The target is uS17, a protein of the small ribosomal subunit, here from the Microgenomates group of bacteria.

Target sequence: MKTITGKVVSNKTPKMVVVEVVRFVAHPMYHKRVRRTKKYHAHTENPLNLGDKVRLVETAPISRTKRFTVKEVMKK

The binder is an antibody Fv, starting from these chains: VH: QVQLQESGPGLVAPSQSLSITCTVSGFSLTDYGVNWVRQPPGKGLEWLGMIWSDGDTLYNSALKSRLSISKDNSKSQVFLKMNSLHTDDTARYYCARRWYGTLEYWGQGTTLTVSS VL: DIVLTQSPASLSASVGETVTITCRASGNIYYNVAWYQQKQGKSPQLLVYYASKLEDGVPSRFSGSGSGTQYSLKINSLQPDDFGSYYCQHTYNYPNTFGGGTKLEIK

Co-folded model of the target and the binder:
């Protein structure tokens, strides 16, 4: 099961949070890694605070559909 | 099965320090954070602070200079310390397990009276 | 910090009546509201979260509603066991502050 860890940056919509995930990727034009962020819309049945660190899971890892759900709030 | 139980000194003189222990069972403190809430006699609930599962803390800003929250994961205990007690610190003190954004499980509370 | 103002501070009602308790937030909390019941001498118990979602085991005569800065807890057909104090709490951002409470007494 693939999981993604990120921080809740919006909890303004019922049953949905926006989660920001930070990654460091190699840039084609630079010799160093570049910080990238990506926002995911995730389903949640439970309230989450802004700033909560969460683990997301794909509900359908097959290529046709991709959905994320909050699996758990992380230890921090 | 989830339970929390507070224990404390009951009666303490002004200017002294409070230490209250929250003993938990049915879950691990490495998986869940714990909040502290107090209630003065006849008054409402006041959030005091919390400790996250990883040990990070957050405190009520009005009380921050006097509060300390810590835990011992292996003993399943969370500790509330408050220094420089005043008579208006007289209250029932609760610990509660945080579940997402809410406090689903509460202890029975322990009463602290600050009086000379 | 977000301040929650509950009204009324107290009310008296008879068994069988329907009552509504309100919670006003100092800023938009976007449905991030929980309601707690505290019976005399007991610990608080969660009733409602996400403004309107009932905690398991809570009777359906309890309902929550609202949006923006205005939220309500409604209790239909009051039972003797419903008397006590009620608190709202927001879960939008830290700290998760409580409202001042509403004491519900039997008339």
């Amino acid at each position: 099961m693939k999981t993604i860890t990120g921080k809740v940056v919006s909890n303004k919509t019922p049953k949905m949070v926006v989660v920001e995930v930070v990654r460091f990727v190699a840039h084609p034009m630079y010799h160093k890694r570049v910080r990238r962020t990506k926002k995911y819309h995730a389903h949640t049945e439970n309230p989450l605070n802004l700033g909560d660190k969460v683990r997301l899971v794909e509900t359908a890892p097959i290529s046709r559909t991709k959905r994320f759900t909050v699996k758990e709030v992380m230890k921090k | 099965q989830v339970q929390l139980q507070e224990s404390g000194p009951g009666l303490v003189a002004p200017s002294q320090s409070l230490s209250i222990t929250c003993t938990v069972s049915g879950f691990s403190l490495t998986d869940y954070g714990v909040n502290w809430v107090r209630q003065p006699p006849g008054k409402g609930l006041e959030w005091l602070g919390m400790i996250w599962s990883d040990g990070d803390t957050l405190y009520n800003s009005a009380l921050k200079s006097r509060l300390s929250i810590s835990k011992d994961n292996s003993k399943s205990q969370v500790f509330l310390k408050m220094n420089s007690l005043h008579t208006d610190d007289t209250a029932r003190y609760y610990c509660a397990r945080r579940w997402y954004g809410t406090l689903e499980y509460w202890g029975q509370g322990t009463t602290l009276t600050v009086s000379s | 910090d977000i301040v929650l103002t509950q009204s009324p501070a107290s009310l008296s009602a008879s068994v069988g009546e329907t009552v509504t308790i309100t919670c006003r937030a100092s800023g938009n909390i976007y449905y991030n509201v929980a309601w707690y019941q505290q019976k005399q001498g007991k610990s608080p118990q969660l009733l409602v979260y996400y403004a309107s979602k009932l905690e398991d085991g809570v009777p359906s005569r309890f309902s929550g509603s609202g949006s923006g800065t205005q939220y309500s807890l409604k209790i239909n057909s009051l039972q003797p066991d419903d008397f006590g104090s009620y608190y709202c709490q927001h879960t939008y951002n830290y700290p998760n502050t409580f409202g001042g409470g509403t004491k519900l007494e039997i008339k």

The site is mostly loops, spanning target Asn11 to Pro14, Asn46 to Leu50, Lys75 and Lys76, with Asp52 and Val73 on strands. Binder residues carry H: for the heavy chain or L: for the light, numbered sequentially along each, and unprefixed residues belong to the target. Every structure and binding outcome here is computed, not measured. Each design is compared with the working design, the best one so far.

## Design 1: L:Tyr30

What's the likely effect of asparagine in place of L:Tyr30?

Prediction: Likely a large loss in binding. This CDR-L1 tyrosine packs against Lys12, and the variant has no reliable bound pose. An aromatic ring can cover a lysine's long carbon chain, which the small, polar asparagine probably does poorly.

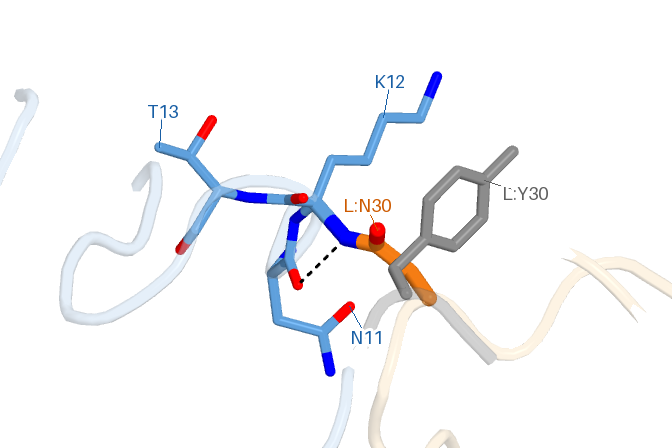
Asparagine in place of L:Tyr30 near Asn11, Lys12 and Thr13, with the old side chain gray, the new one orange and target residues blue. Dashes in these pictures mark polar contacts in a single prediction; the text counts only contacts that most of the models share.

## Design 2: H:Ser53, H:Asp54, L:Tyr31

What verdict would you give glycine in place of H:Ser53, phenylalanine in place of H:Asp54 and histidine in place of L:Tyr31?

Prediction: Unfavourable; binding goes down. In CDR-H2, H:Ser53 grazes Lys75 and Lys76 while H:Asp54 rests against Lys75; L:Tyr31 lies on Pro14. Removing a negative charge beside lysines could hurt, as could shrinking the ring on proline, but the new pose is too uncertain to say.

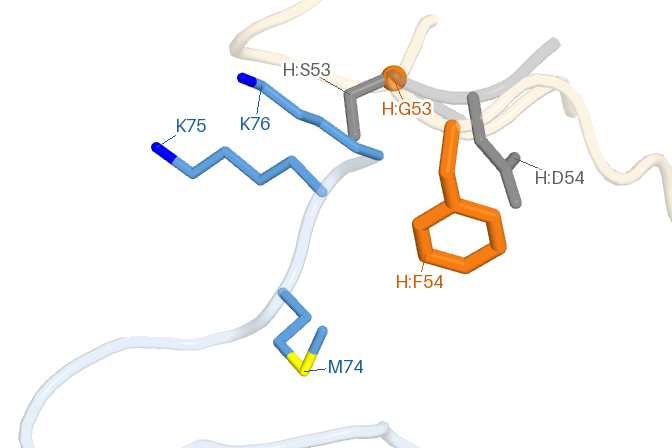
Phenylalanine in place of H:Asp54 and glycine in place of H:Ser53, with Met74, Lys75 and Lys76.

## Design 3: H:Asp54, L:Asn32, L:Tyr50

Do glutamate in place of H:Asp54, proline in place of L:Asn32 and threonine in place of L:Tyr50 reduce affinity?

Prediction: Yes, they reduce it. Glutamate keeps the charge near Lys75, but proline cannot reproduce L:Asn32's hydrogen bond to the Asn11 backbone. Threonine is also small for a CDR-L2 position that touches Lys15, Glu45, Asn46 and Pro47. Either might matter, though no dependable pose emerges.

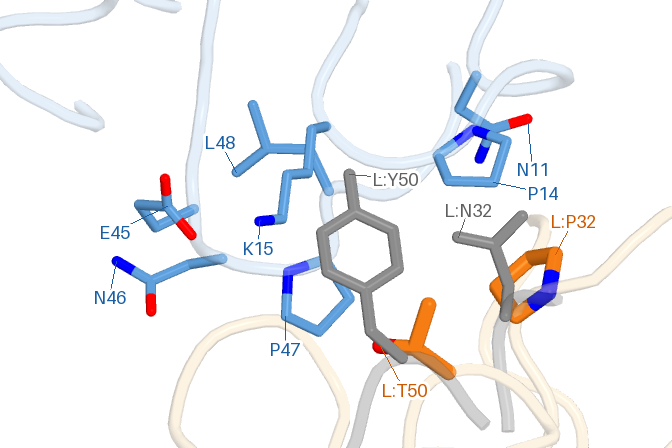
Threonine in place of L:Tyr50 and proline in place of L:Asn32, with Asn11, Lys15 and Glu45 to Leu48.

## Design 4: H:Tyr100, L:Tyr30, L:Tyr50

With glutamine in place of H:Tyr100, histidine in place of L:Tyr30 and phenylalanine in place of L:Tyr50, does the binder hold on as well as before?

Prediction: No, it holds on far less well. H:Tyr100, in CDR-H3, packs against Asn46, Leu48 and Val73. That ring disappears, the one on Lys12 shrinks, and L:Tyr50 loses its hydroxyl. The variant cannot be placed confidently, and the three effects cannot be separated.

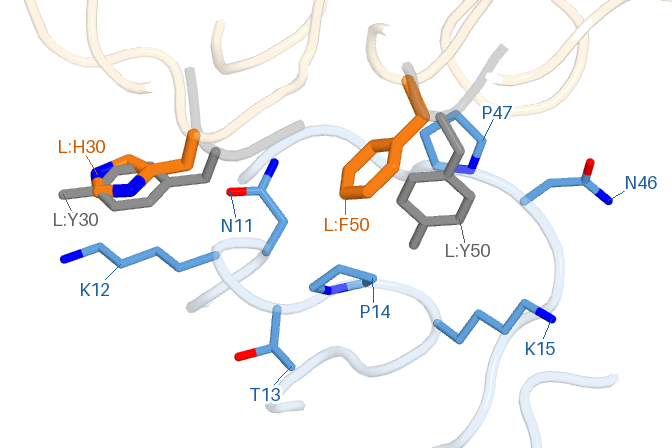
Phenylalanine in place of L:Tyr50 and histidine in place of L:Tyr30, with Lys12, Lys15, Asn46 and Pro47.

## Design 5: H:Asp54, L:Tyr49, L:Tyr50

What's the likely effect of threonine in place of H:Asp54, phenylalanine in place of L:Tyr49 and aspartate in place of L:Tyr50?

Prediction: Likely a large loss in binding. Both tyrosines contact Pro47, L:Tyr49 from the framework. Aspartate trades a ring for a negative charge near Glu45, while threonine removes the charge by Lys75. Both are plausible costs, with no trustworthy pose to check them against.

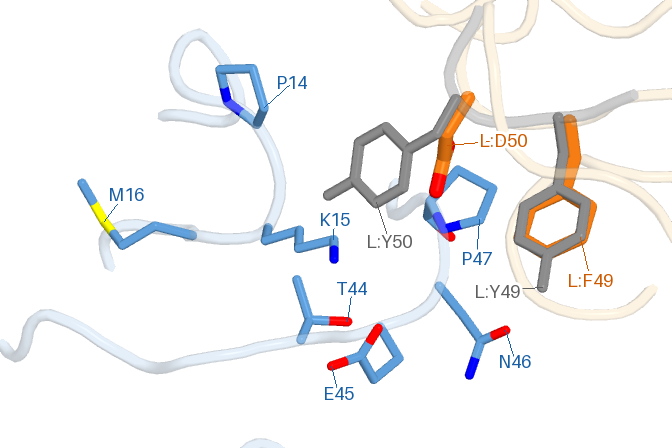
Aspartate in place of L:Tyr50 and phenylalanine in place of L:Tyr49, overlaid on the earlier pose with Lys15, Glu45 and Pro47.

## Design 6: H:Tyr100

What verdict would you give aspartate in place of H:Tyr100?

Prediction: Strongly unfavourable; binding drops sharply. The tyrosine covers Asn46, Leu48 and Val73, and without it the pose becomes uncertain. This lone mutation suggests that the largely greasy patch wants a broad ring and is poorly served by a short, charged side chain.

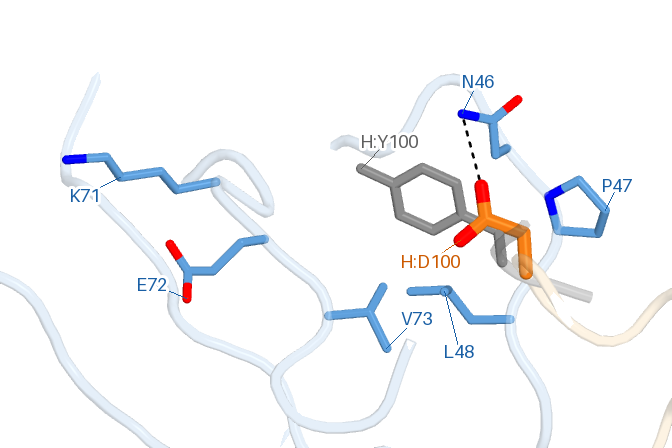
Aspartate in place of H:Tyr100, with Asn46, Leu48 and Val73.

## Design 7: H:Thr30

Does leucine in place of H:Thr30 reduce affinity?

Prediction: No, it leaves it about as is. Neither side chain at this CDR-H1 position makes steady contact with the target, so the extra hydrophobic surface presumably has nothing to cover. Threonine stays.

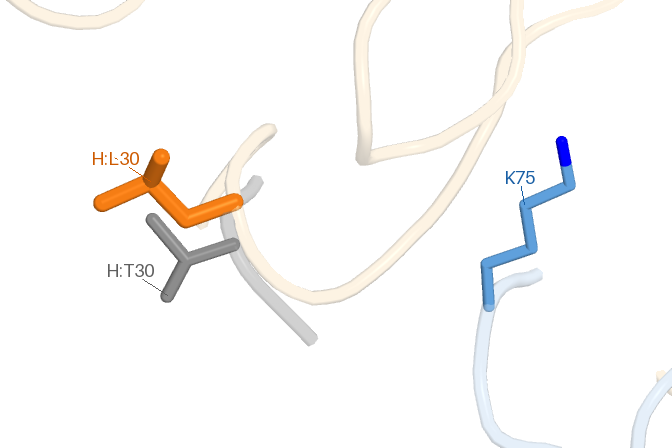
Leucine in place of H:Thr30, with Lys75.

## Design 8: L:Tyr30

With aspartate in place of L:Tyr30, does the binder hold on as well as before?

Prediction: No, its hold is much weaker. A negative charge looks a natural partner for Lys12, yet no convincing pose results. The tyrosine's packing against that lysine seems to be worth more than an opposite charge.

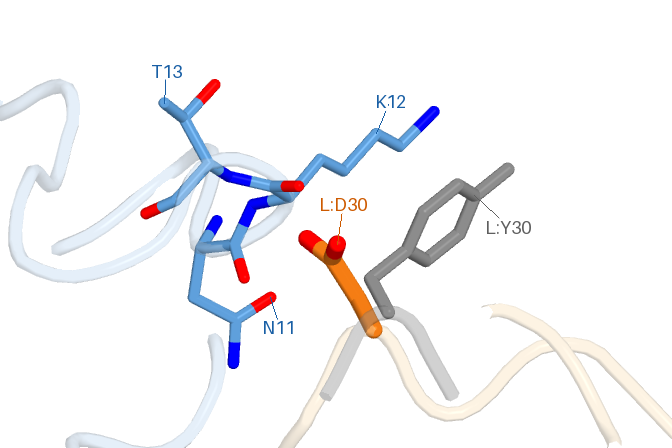
Aspartate in place of L:Tyr30, overlaid on the earlier pose with Asn11, Lys12 and Thr13.

## Design 9: H:Gly101

What's the likely effect of aspartate in place of H:Gly101?

Prediction: Likely a large loss in binding. This CDR-H3 glycine only brushes Pro47 and Asn49, and the variant's placement is unclear. Aspartate may crowd the interface, repel nearby Asp52 or disturb a loop shape that needs glycine.

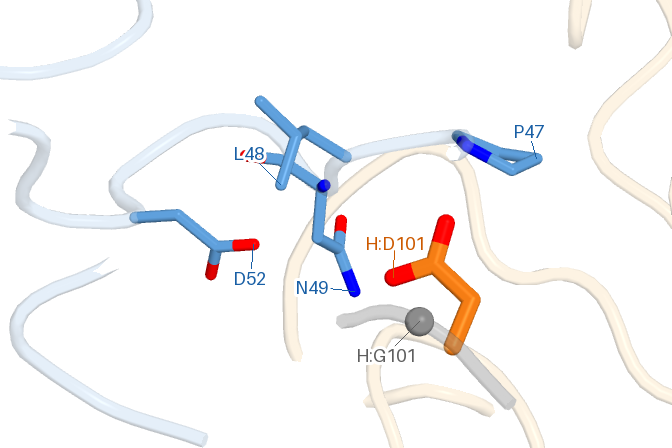
Aspartate in place of H:Gly101, with Pro47, Asn49 and Asp52.

## Design 10: L:Tyr30, L:Tyr49, L:Tyr92

What verdict would you give proline in place of L:Tyr30, tryptophan in place of L:Tyr49 and leucine in place of L:Tyr92?

Prediction: Strongly unfavourable; binding falls steeply. L:Tyr92, in CDR-L3, packs on Asn11 and Leu50 and hydrogen-bonds to both through its backbone. That ring and the one on Lys12 go, and a bulkier one arrives by Pro47. No firm pose is found; judging by earlier designs, losing L:Tyr30 could be enough.

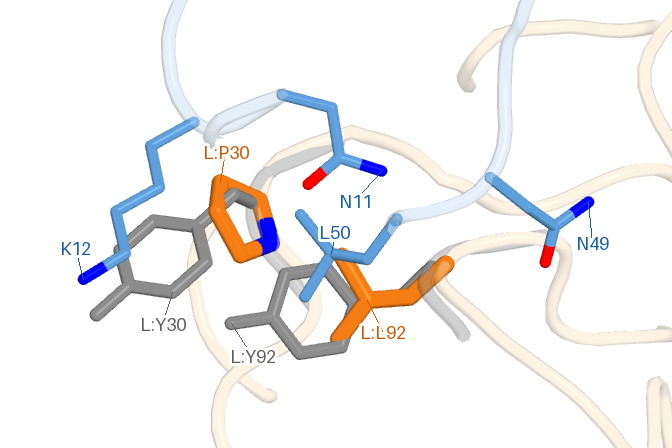
Leucine in place of L:Tyr92 and proline in place of L:Tyr30, overlaid on the earlier pose with Asn11, Lys12 and Leu50.

## Design 11: L:Tyr30

Does glutamate in place of L:Tyr30 reduce affinity?

Prediction: Yes, it reduces it greatly. Glutamate reaches farther than aspartate, but it too leaves the pose unresolved. Extra length apparently cannot substitute for a flat ring against Lys12.

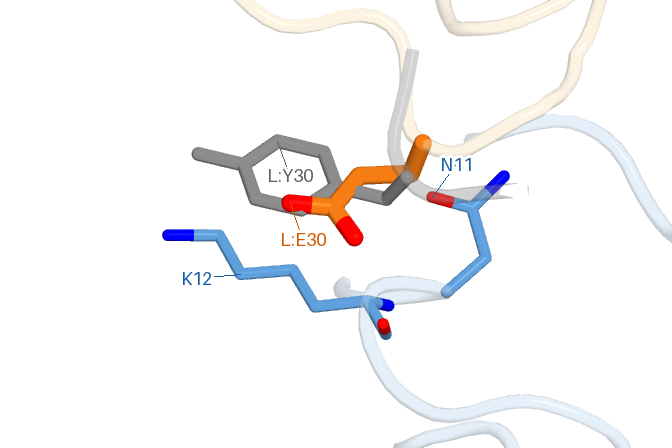
Glutamate in place of L:Tyr30, with Asn11 and Lys12.

## Design 12: L:Tyr31, L:Tyr49, L:Tyr92

With tryptophan in place of L:Tyr31, glutamine in place of L:Tyr49 and phenylalanine in place of L:Tyr92, does the binder hold on as well as before?

Prediction: Yes, and even better. L:Trp31 still packs on Pro14, and L:Phe92 keeps the packing and backbone hydrogen bonds with Asn11 and Leu50, so the hydroxyl looks dispensable. L:Gln49 merely skims Asn46 and Pro47, and L:Tyr50 loses contact with Glu45.

Tryptophan's broader face may suit the proline, but no mutation can be credited individually. All three enter the working design.

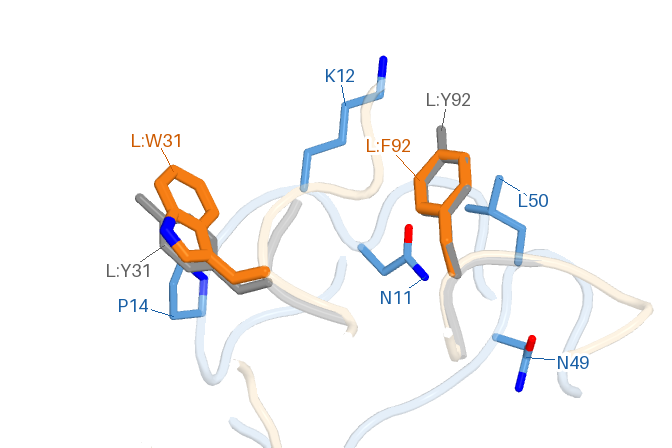
Phenylalanine in place of L:Tyr92 and tryptophan in place of L:Tyr31, with Asn11, Pro14 and Leu50.

## Design 13: L:Asn32

What's the likely effect of histidine in place of L:Asn32?

Prediction: Likely a gain in binding. Histidine preserves asparagine's hydrogen bond to the Asn11 backbone, adds one to that residue's side chain, and packs against Asn11 and Pro47. A ring that also hydrogen-bonds seems well suited to this spot between two target loops. L:His32 joins the working design.

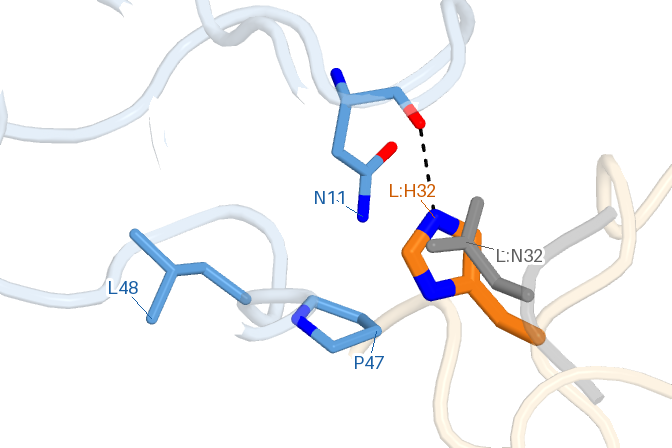
Histidine in place of L:Asn32, with Asn11, Pro47 and Leu48.

## Design 14: H:Tyr32, H:Asp54, L:Tyr50

What verdict would you give histidine in place of both H:Tyr32 and H:Asp54, with arginine in place of L:Tyr50?

Prediction: Strongly unfavourable; binding goes well down. H:His32 grazes Lys76 as the tyrosine does, and L:Arg50 retains contact with Pro47. H:His54 still touches Lys75 but lacks the salt bridge that aspartate makes in the working design.

Elsewhere, L:His32 loses its Asn11 side-chain bond and its Pro47 packing, while H:Tyr100 picks up Pro47. The lost interactions probably outweigh that gain.

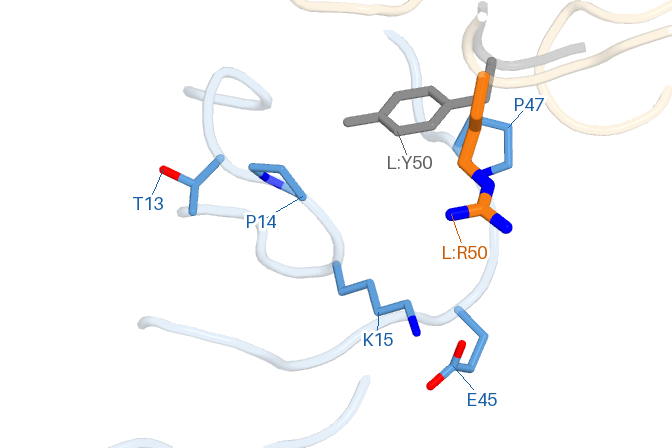
Arginine in place of L:Tyr50, with Lys15, Glu45 and Pro47.

## Design 15: H:Asp31

Does serine in place of H:Asp31 reduce affinity?

Prediction: No, it stays about level. Both residues make only glancing contact with Lys76, so this CDR-H1 charge appears to contribute little. The working design keeps aspartate.

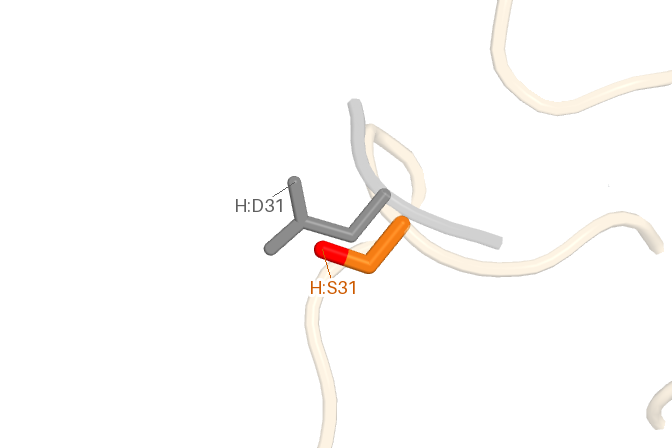
Serine in place of H:Asp31, with no target residue close enough to draw.

## Design 16: L:Tyr30, L:Thr91, L:Tyr94

With asparagine in place of L:Tyr30, histidine in place of L:Thr91 and threonine in place of L:Tyr94, does the binder hold on as well as before?

Prediction: No, it holds on far less well. L:Asn30 still touches Lys12, and L:His91 keeps the backbone bond to Asn49 while adding Pro47 packing. However, L:Thr94 gives up tyrosine's hydrogen bond to Asp52 and scarcely reaches Asn49.

L:Asn93 loses its hold on Asn49 and Leu50, L:His32 switches its bond from the Asn11 backbone to that of Leu48, and H:Tyr100 gains a backbone bond to Asn49. The rearrangement may be costly, though L:Asn30 alone is already heavily penalized in Design 1.

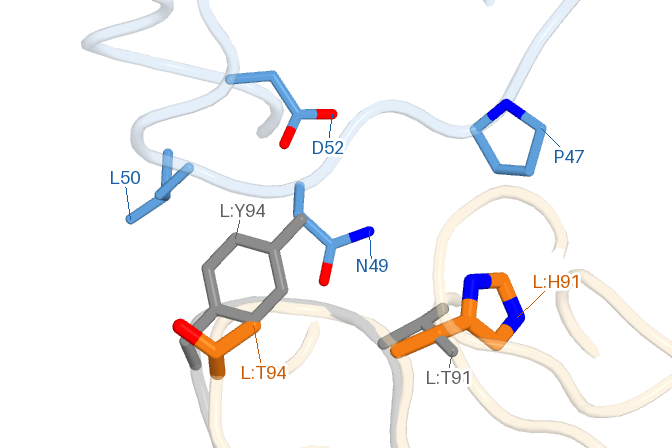
Histidine in place of L:Thr91 and threonine in place of L:Tyr94, with Pro47, Asn49 and Asp52.

## What the target wants

The best overall is Design 13, carrying L:Trp31, L:His32, L:Gln49 and L:Phe92. It has a confidently modelled interface and is predicted to bind far better than the start.

Final sequences: VH: QVQLQESGPGLVAPSQSLSITCTVSGFSLTDYGVNWVRQPPGKGLEWLGMIWSDGDTLYNSALKSRLSISKDNSKSQVFLKMNSLHTDDTARYYCARRWYGTLEYWGQGTTLTVSS VL: DIVLTQSPASLSASVGETVTITCRASGNIYWHVAWYQQKQGKSPQLLVQYASKLEDGVPSRFSGSGSGTQYSLKINSLQPDDFGSYYCQHTFNYPNTFGGGTKLEIK

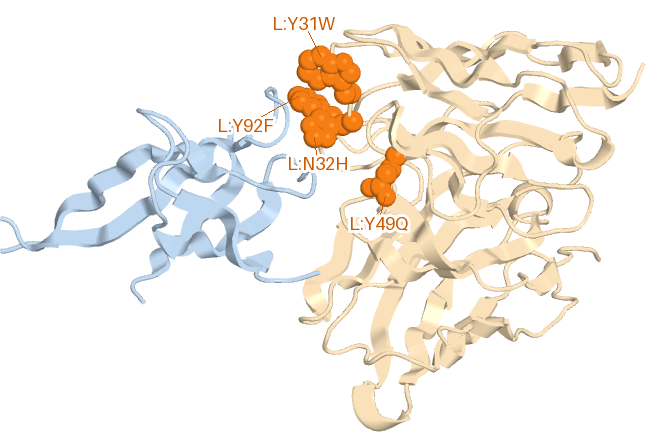
The final complex, with the target pale blue, the binder pale orange and side chains that differ from the start as orange spheres.

The predictions favor aromatic rings over the target's loops. Single mutations support tyrosine at L:30 against Lys12, tyrosine at H:100 against Asn46 and Leu48, and histidine at L:32 between Asn11 and Pro47. L:Trp31 on Pro14, L:Tyr50 on Pro47 and L:Phe92 on Asn11 and Leu50 fit the pattern, though those positions change only in combination.

Polar contacts complete the modelled interface. CDR-L3 hydrogen-bonds to Asn11, Asn49 and Leu50, with L:Tyr94 reaching Asp52. H:Asp54 and H:Asp56 form salt bridges with Lys75, H:Trp52 packs on Lys75 and Lys76, and H:Gly33 and H:Ser53 bond to the Lys76 backbone.

The predictions argue against small polar or acidic replacements for L:Tyr30 and H:Tyr100, even with a lysine nearby, and against aspartate in place of H:Gly101. The mutations tried at peripheral H:Thr30 and H:Asp31 make little computed difference.